User: My starting design is this nanobody: EVQLVESGGGLVQPGRSLTLSCAASGFTLEYKNVGWYRQAPGKQRELVAAIKYGYPIYADSVKGRFTISRDNAKNSIYLQMNSLRPEDTALYYCAAERVRTGDSETYWGQGTQVTVSS
Its target is a bacterial (S)-ureidoglycine aminohydrolase cupin domain-containing protein: MTASTFRLTPNPEGMTPSEFTNPSSFTTGDKTEMNLFAYASEDERLLSGVWECAPAREDYPDGYPVHEMMHIISGSVTLTQPDGRSETFTAGDTFFIPKGSPCTWENTQTMRKFYMIAGFV

In silico complex, binder last:
């Protein structure tokens, strides 16, 4: 397939259930998680799309597994560093997590984001 | 020919450890979603551990005891199984799939038996 420019919207058609999140990491009874890969490079080294997830908490003490840029569409997420410093990102915020960054991820409400990930070898 | 070949299974006592290996040939595992599944007699195949899009995912029953890893240089994935229990007895399968949207072709191995009993 020849690549071409396309629009990515915040509520695209074709989102399907996904399993990026450990089942035990959900913090309520809602385990809903939805994803669309709007783009995947031919070598599969770059993925981008839309993701939505019910409240969850995950620790990455050995480092975040990918390089990831995120733009929050709705809800919020808090990232906490090993020293306890934290920051909450809300709708309209864009941020980046370099691969290997130790942190804790927590969203206390359902959130949705645009993302681009690489380095997930 | 595309193949996934598991090894490392066997009979062990409860509380012991095993390492399962899965080697791929005919394709590369790099940037694939990979995983270990198991099927006990009379039960459906269930996920044990996977690396999906870089993210490690574990079944609740094994989290903290089992570790999945990938060695791209050896075109292999591993399952380190610690603190084994009789309920871990099953035929363990290696699987790999493409990450690309709309392409869900999955390759399966033949399985390696793990039996945990006193």
């Amino acid at each position: 397939m020849t690549a071409s420019t396309f629009r990515l919207t915040p509520n695209p058609e074709g989102m399907t259930p996904s399993e990026f999140t450990n089942p035990s990491s959900f913090t309520t009874g809602d385990k809903t998680e939805m994803n669309l890969f709007a783009y995947a490079s031919e070598d599969e080294r770059l993925l981008s799309g839309v993701w939505e997830c019910a409240p969850a908490r995950e620790d990455y003490p050995d480092g975040y597994p990918v390089h990831e840029m995120m733009h929050i569409i709705s809800g919020s997420v808090t990232l906490t560093q090993p020293d306890g410093r934290s920051e909450t990102f809300t709708a309209g915020d864009t941020f980046f997590i370099p691969k290997g960054s130790p942190c804790t991820w927590e969203n206390t409400q359902t959130m949705r984001k645009f993302y681009m990930i690489a380095g997930f070898v | 020919e595309v193949q996934l070949v598991e090894s490392g299974g066997g009979l062990v006592q409860p509380g012991r450890s095993l390492t399962l290996s899965c080697a791929a040939s005919g394709f590369t595992l790099e940037y694939k979603n990979v995983g270990w599944y198991r099927q006990a007699p009379g039960k459906q195949r269930e996920l044990v551990a996977a690396i999906k899009y870089g993210y490690p995912i574990y079944a609740d029953s094994v989290k903290g005891r089992f570790t999945i890893s990938r060695d791209n240089a050896k075109n292999s994935i591993y399952l380190q199984m610690n603190s084994l229990r009789p309920e871990d007895t099953a035929l363990y399968y290696c699987a790999a799939e493409r990450v690309r949207t709309g392409d869900s072709e999955t390759y399966w191995g033949q399985g390696t038996q793990v039996t945990v009993s006193s």
How does the design sit?

Expert: All structures and binding effects here are computed predictions, not measurements. Numbering is sequential along each chain, with no antibody scheme.

In the binder's CDR2, Y53, Y55 and I57 gather around target F20, while K52 pairs with target E19. In CDR1, E30 forms a salt bridge with target R45, and Y31 lies against target E44, R45, F120 and V121. CDR3 meets target E44 through R98, V99 and R100. This design is the initial template, meaning the best so far, on which each variant is built and against which it is judged.

User: What do E30->F and Y31->R do to the binder?

Expert: Predicted binding is about unchanged, so the template stays. F30 loses the salt bridge to target R45, and R31 rests against R45 and V121, bringing two positive charges together. The binder shifts and gains contacts, including T101 against target Y39, which may compensate.

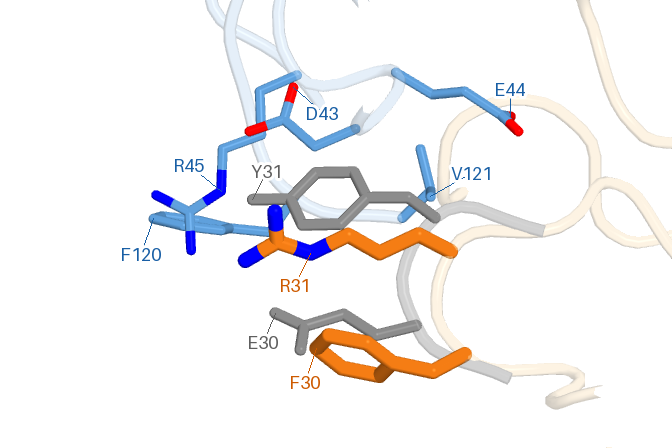
E30->F and Y31->R are shown near target E44, R45 and V121, with old side chains gray, new ones orange and target residues blue. In every panel, a dashed line is a polar contact in that particular model; the description keeps to bonds found in a majority of the models.

User: And V99->I?

Expert: That change is predicted to impair binding. V99 fits against target E44 and L47, with a backbone hydrogen bond to E44, whereas the variant cannot be placed reliably. Isoleucine adds just one carbon, so space may be tight.

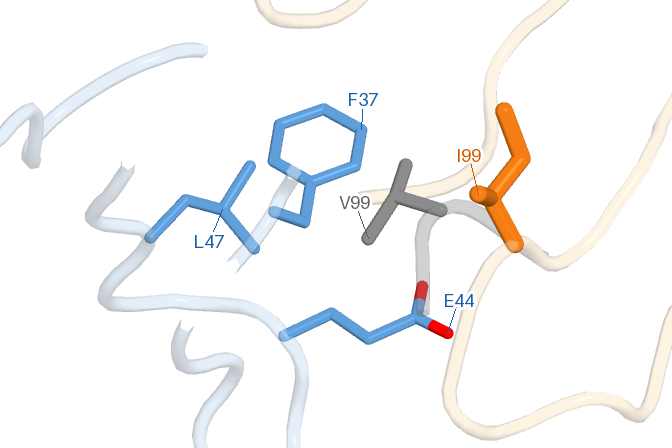
V99->I is shown with target F37, E44 and L47.

User: How about K52->H with P56->H?

Expert: This variant scores level with the template and is not kept. H52 replaces the salt bridge to target E19 with a hydrogen bond to its backbone and packing against E19 and F20, plausibly an even trade. H56 preserves the backbone hydrogen bond to target N22.

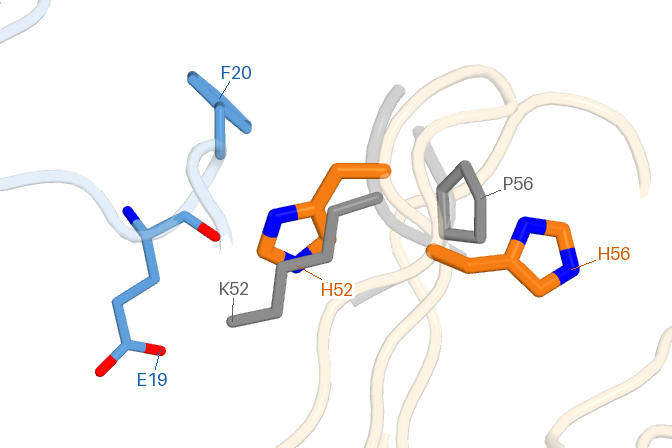
K52->H and P56->H appear with target E19 and F20.

User: What happens with E30->Y and T101->M?

Expert: The result is a large predicted loss. E30's salt bridge to target R45 is removed, T101 has no stable contact to lose, and no dependable binding mode emerges. Since an earlier variant tolerates an aromatic at position 30, the missing bridge is an incomplete explanation.

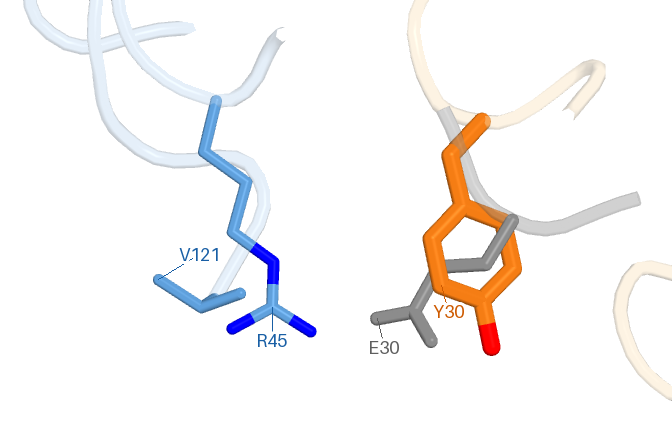
E30->Y is shown beside target R45 and V121.

User: What about Y31->V?

Expert: It is predicted to improve binding, and this variant becomes the template. Where tyrosine lies against target E44, R45, F120 and V121, valine only grazes V121, and some CDR3 contacts with target E44 also go. Lost contacts do not explain a gain, though the large ring may crowd this patch.

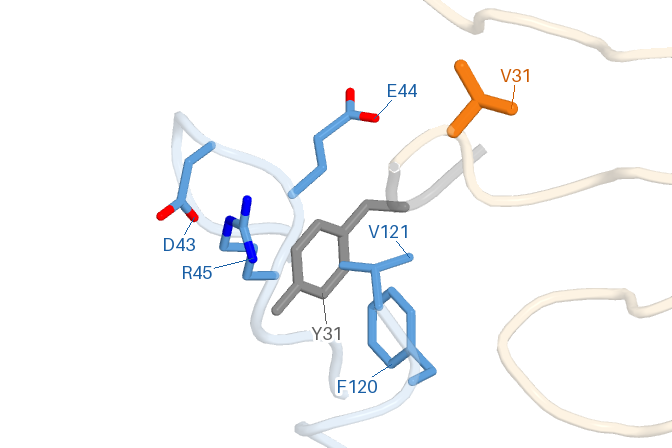
Y31->V is shown among target E44, R45, F120 and V121.

User: How does K32->R fare?

Expert: It scores below the template. There, binder K32 lies against target E44 and F120 and forms a salt bridge with E44. Arginine retains the charge but makes no lasting contact, suggesting that its broader tip fits less well.

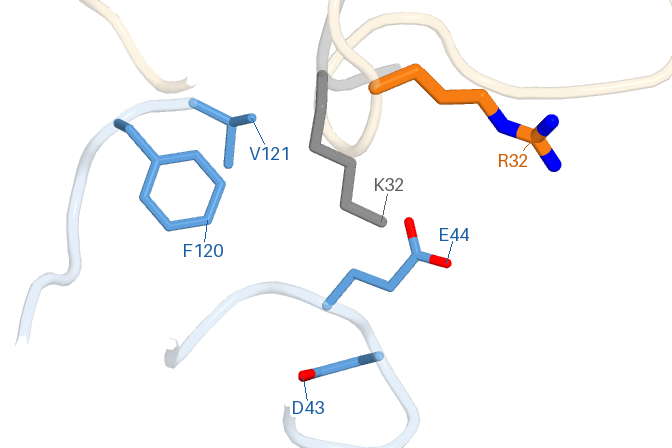
K32->R appears with target D43, E44 and F120.

User: And G54->F together with V99->Y?

Expert: The pair is predicted to impair binding. Both positions go from marginal contact to packing, F54 against target P65 and Y99 against target F37, E44 and L47. However, the binder moves and its Y53 leaves F37 and L47, so the added bulk may displace a useful ring.

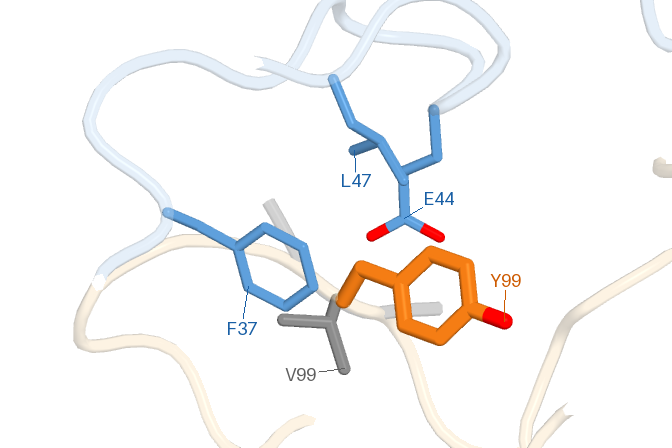
V99->Y is shown with target F37, E44 and L47, with the old binder overlaid on the new pose.

User: What do Y55->D and P56->Q give?

Expert: They give a predicted loss, and the binder's placement becomes uncertain. In the template, Y55 rests on target P65 and V66 and hydrogen-bonds to E68. Aspartate would remove the ring and bring negative charge toward an acidic patch, although its effect cannot be separated from that of Q56.

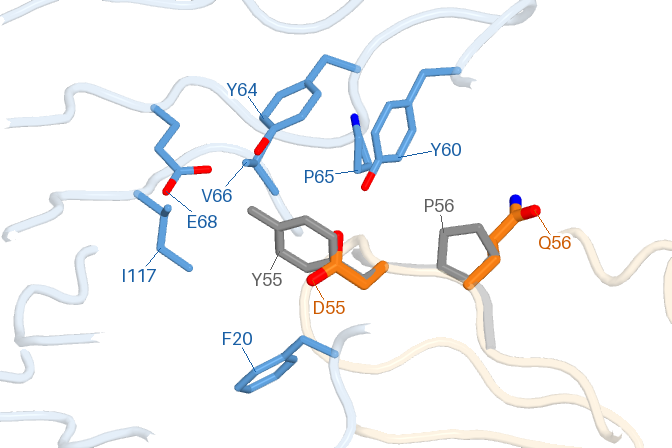
Y55->D and P56->Q are overlaid on the earlier design's pose, near target P65, V66 and E68.

User: What about Y53->N with I57->N?

Expert: This variant scores far below the template and has no reliable pose. Binder Y53 normally covers target F20, F37, L47 and F120, while I57 meets target F20 and T21. Small polar asparagines are probably poor partners for this largely hydrophobic surface.

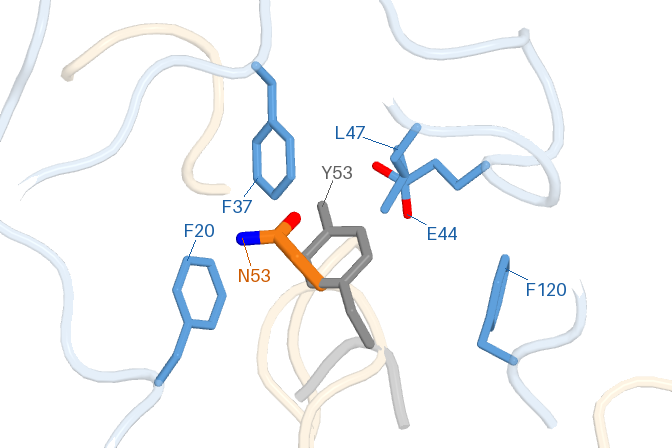
Y53->N is shown with target F20, F37, L47 and F120.

User: And E30->A by itself?

Expert: Alanine is predicted to impair binding. It touches target V121 but cannot form glutamate's salt bridge to R45. A new hydrogen bond from binder R70 to the backbone of target F120 apparently falls short of compensating, so the charge pair seems useful in this template.

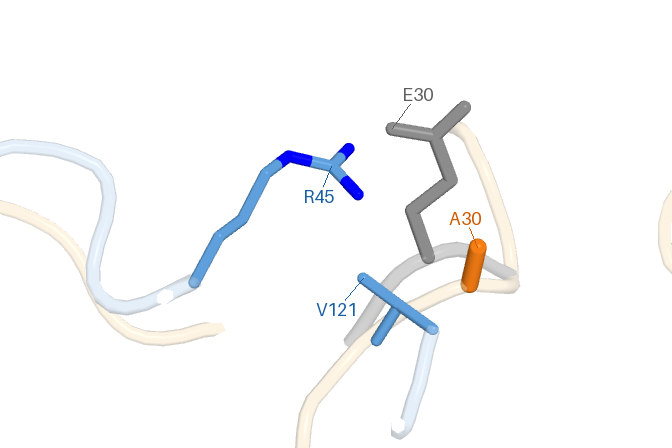
E30->A appears beside target R45 and V121.

User: How do V31->W and K32->Y compare?

Expert: Together they score below the template. W31 reaches target R45 and V121, making more contact than valine, but Y32 gives up the salt bridge to target E44 and finds no steady partner. Either renewed bulk at 31 or the lost lysine could be responsible.

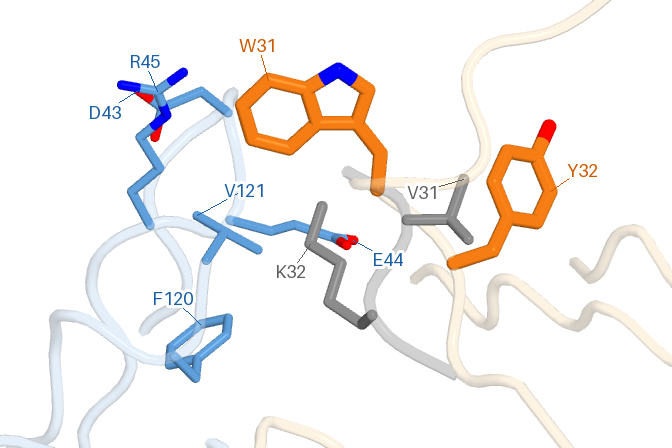
V31->W and K32->Y are shown with target E44, R45, F120 and V121.

User: What follows from E30->F with K32->E?

Expert: A large predicted loss follows, with no trustworthy placement. The changes remove the salt bridges to target R45 and E44 at once, and binder E32 might also repel E44.

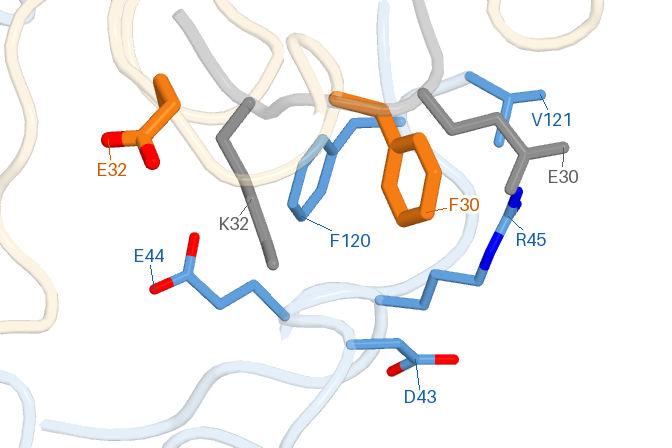
E30->F and K32->E appear near target D43, E44 and R45.

User: And Y53->E with V99->W?

Expert: These are predicted to impair binding severely, leaving the pose unresolved. Glutamate would put a charge where Y53 meets target F20, F37, L47 and F120, and burying an unpaired charge is costly. Tryptophan also adds considerable bulk where V99 only brushes target E44.

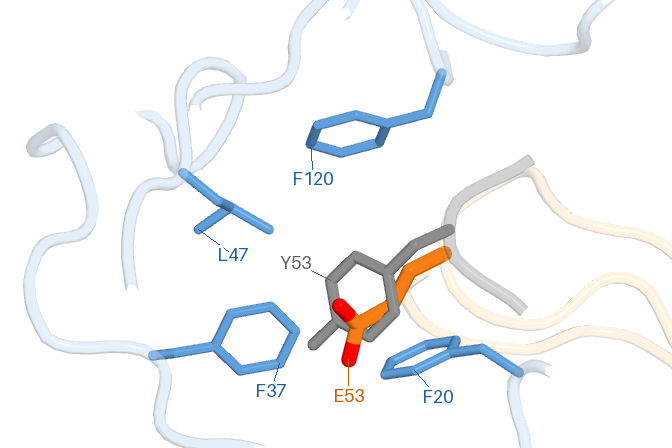
Y53->E is overlaid on the earlier design's pose, among target F20, F37, L47 and F120.

User: What about K32->N and K52->V?

Expert: The variant scores far below the template. The two lysines pair with target E44 and E19, respectively, and neutral replacements yield no convincing complex. Losing both attractions together may be the cause.

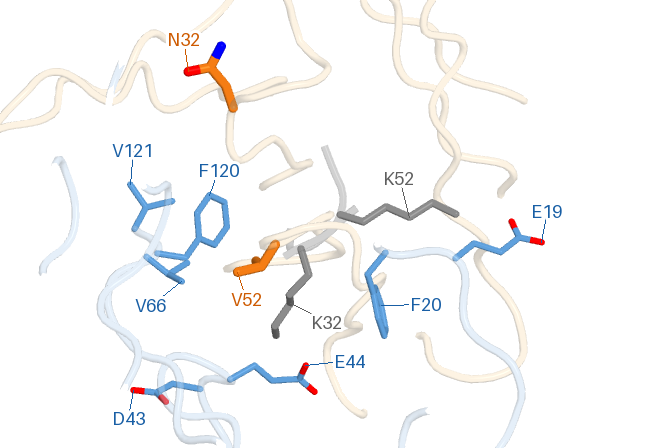
K32->N and K52->V are shown with target E19, F20, E44 and F120.

User: How does Y55->W with D103->G fare?

Expert: It brings a large predicted gain, and both changes enter the template. Y55 contacts target P65, V66 and E68, whereas the broader W55 ring lies against target E58 and Y60. G103 lightly touches target F37, where aspartate has no stable contact.

Binder Y37 gains a hydrogen bond to target E19 and K52 settles against target F20, although the salt bridges from binder E30 and K52 disappear. The new ring packing may help, as may a more flexible, less acidic CDR3, but neither change is tested alone.

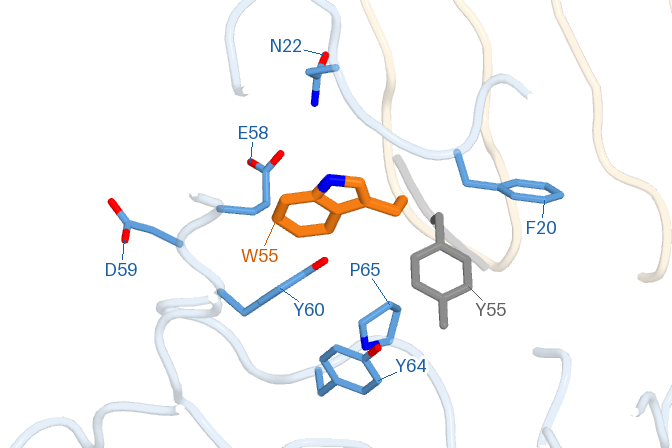
Y55->W is shown with target E58, Y60, Y64 and P65.

User: What does V99->N do?

Expert: It is predicted to impair binding greatly. In this template, V99 nestles against target F37 and L47 and makes a backbone hydrogen bond to E44. Asparagine merely skims E44, and the binder shifts, taking W55 off target E58. The two side chains are similar in size, which points to a need for hydrophobic character.

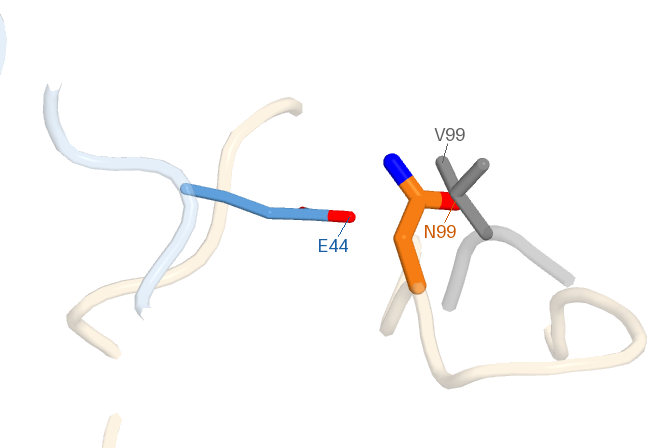
V99->N appears beside target E44, with the old binder overlaid on the new pose.

User: And N33->I with I57->Q?

Expert: That is a large predicted loss, without a well-defined pose. Binder N33 has only glancing contact with target F20 and F120, while I57 lies along target F20, T21 and N22. Both variants with a polar residue at 57 fare badly, but each carries a second change that could contribute.

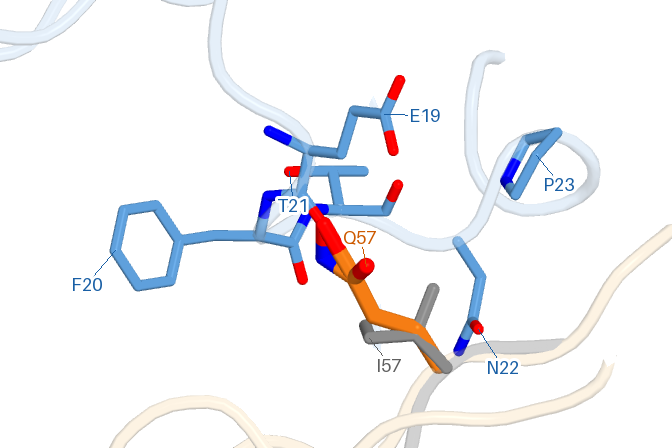
I57->Q is shown along target F20, T21 and N22.

User: What about K32->Y with W55->R?

Expert: This variant scores above the template and replaces it. R55 keeps the packing against target E58 and Y60, reaches P65, and adds a salt bridge to E58 and a hydrogen bond to the D59 backbone. Y32 loses the salt bridge to target E44 and scarcely reaches that residue. The binder shifts, bringing V31 against target E44 and V121. Arginine's match to the acidic patch is a plausible source of the gain, though no variant isolates it.

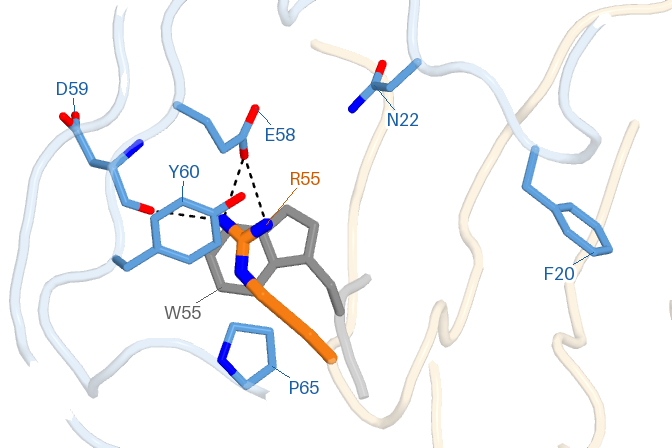
W55->R is shown with target E58, D59, Y60 and P65.

User: Which design is best overall?

Expert: The best carries Y31->V, K32->Y, Y55->R and D103->G relative to the start: EVQLVESGGGLVQPGRSLTLSCAASGFTLEVYNVGWYRQAPGKQRELVAAIKYGRPIYADSVKGRFTISRDNAKNSIYLQMNSLRPEDTALYYCAAERVRTGGSETYWGQGTQVTVSS
It scores far above the starting design, and its interface is predicted with confidence.

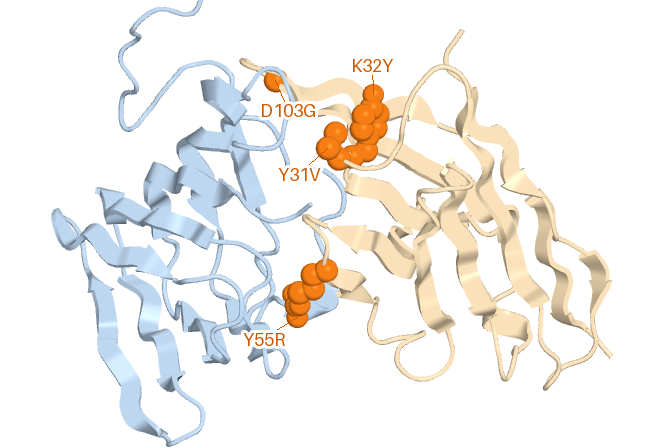
The whole final complex shows the target in pale blue, the binder in pale orange and side chains that differ from the start as orange spheres.

User: What does this target want from a binder?

Expert: The predictions favor a hydrophobic center with matched charges around it. In the best design, binder Y53 covers target F37, L47, I117 and F120, and V99 joins it on F37 and L47. Target F20 is surrounded by binder residues including Y37, L47 and K52. An aromatic at 53 and a compact hydrophobic residue at 99 look worth keeping, as does I57, although only 99 is tested alone.

At the rim, the predictions favor a long side chain at binder 55 that reaches target E58 and Y60, with arginine also complementing the charge. Binder E30 pairs with target R45, K52 with target E33, and R98 with target E44. Valine is preferred to tyrosine at 31, and glycine at 103 accompanies a CDR3 lying along target F37 and Y39.

The predictions disfavor enlarging V99 or making it polar, as well as variants with polar replacements at 53 or 57, an acid at 55, or two salt-bridging side chains replaced at once. Individual salt bridges appear expendable when other contacts make up for them.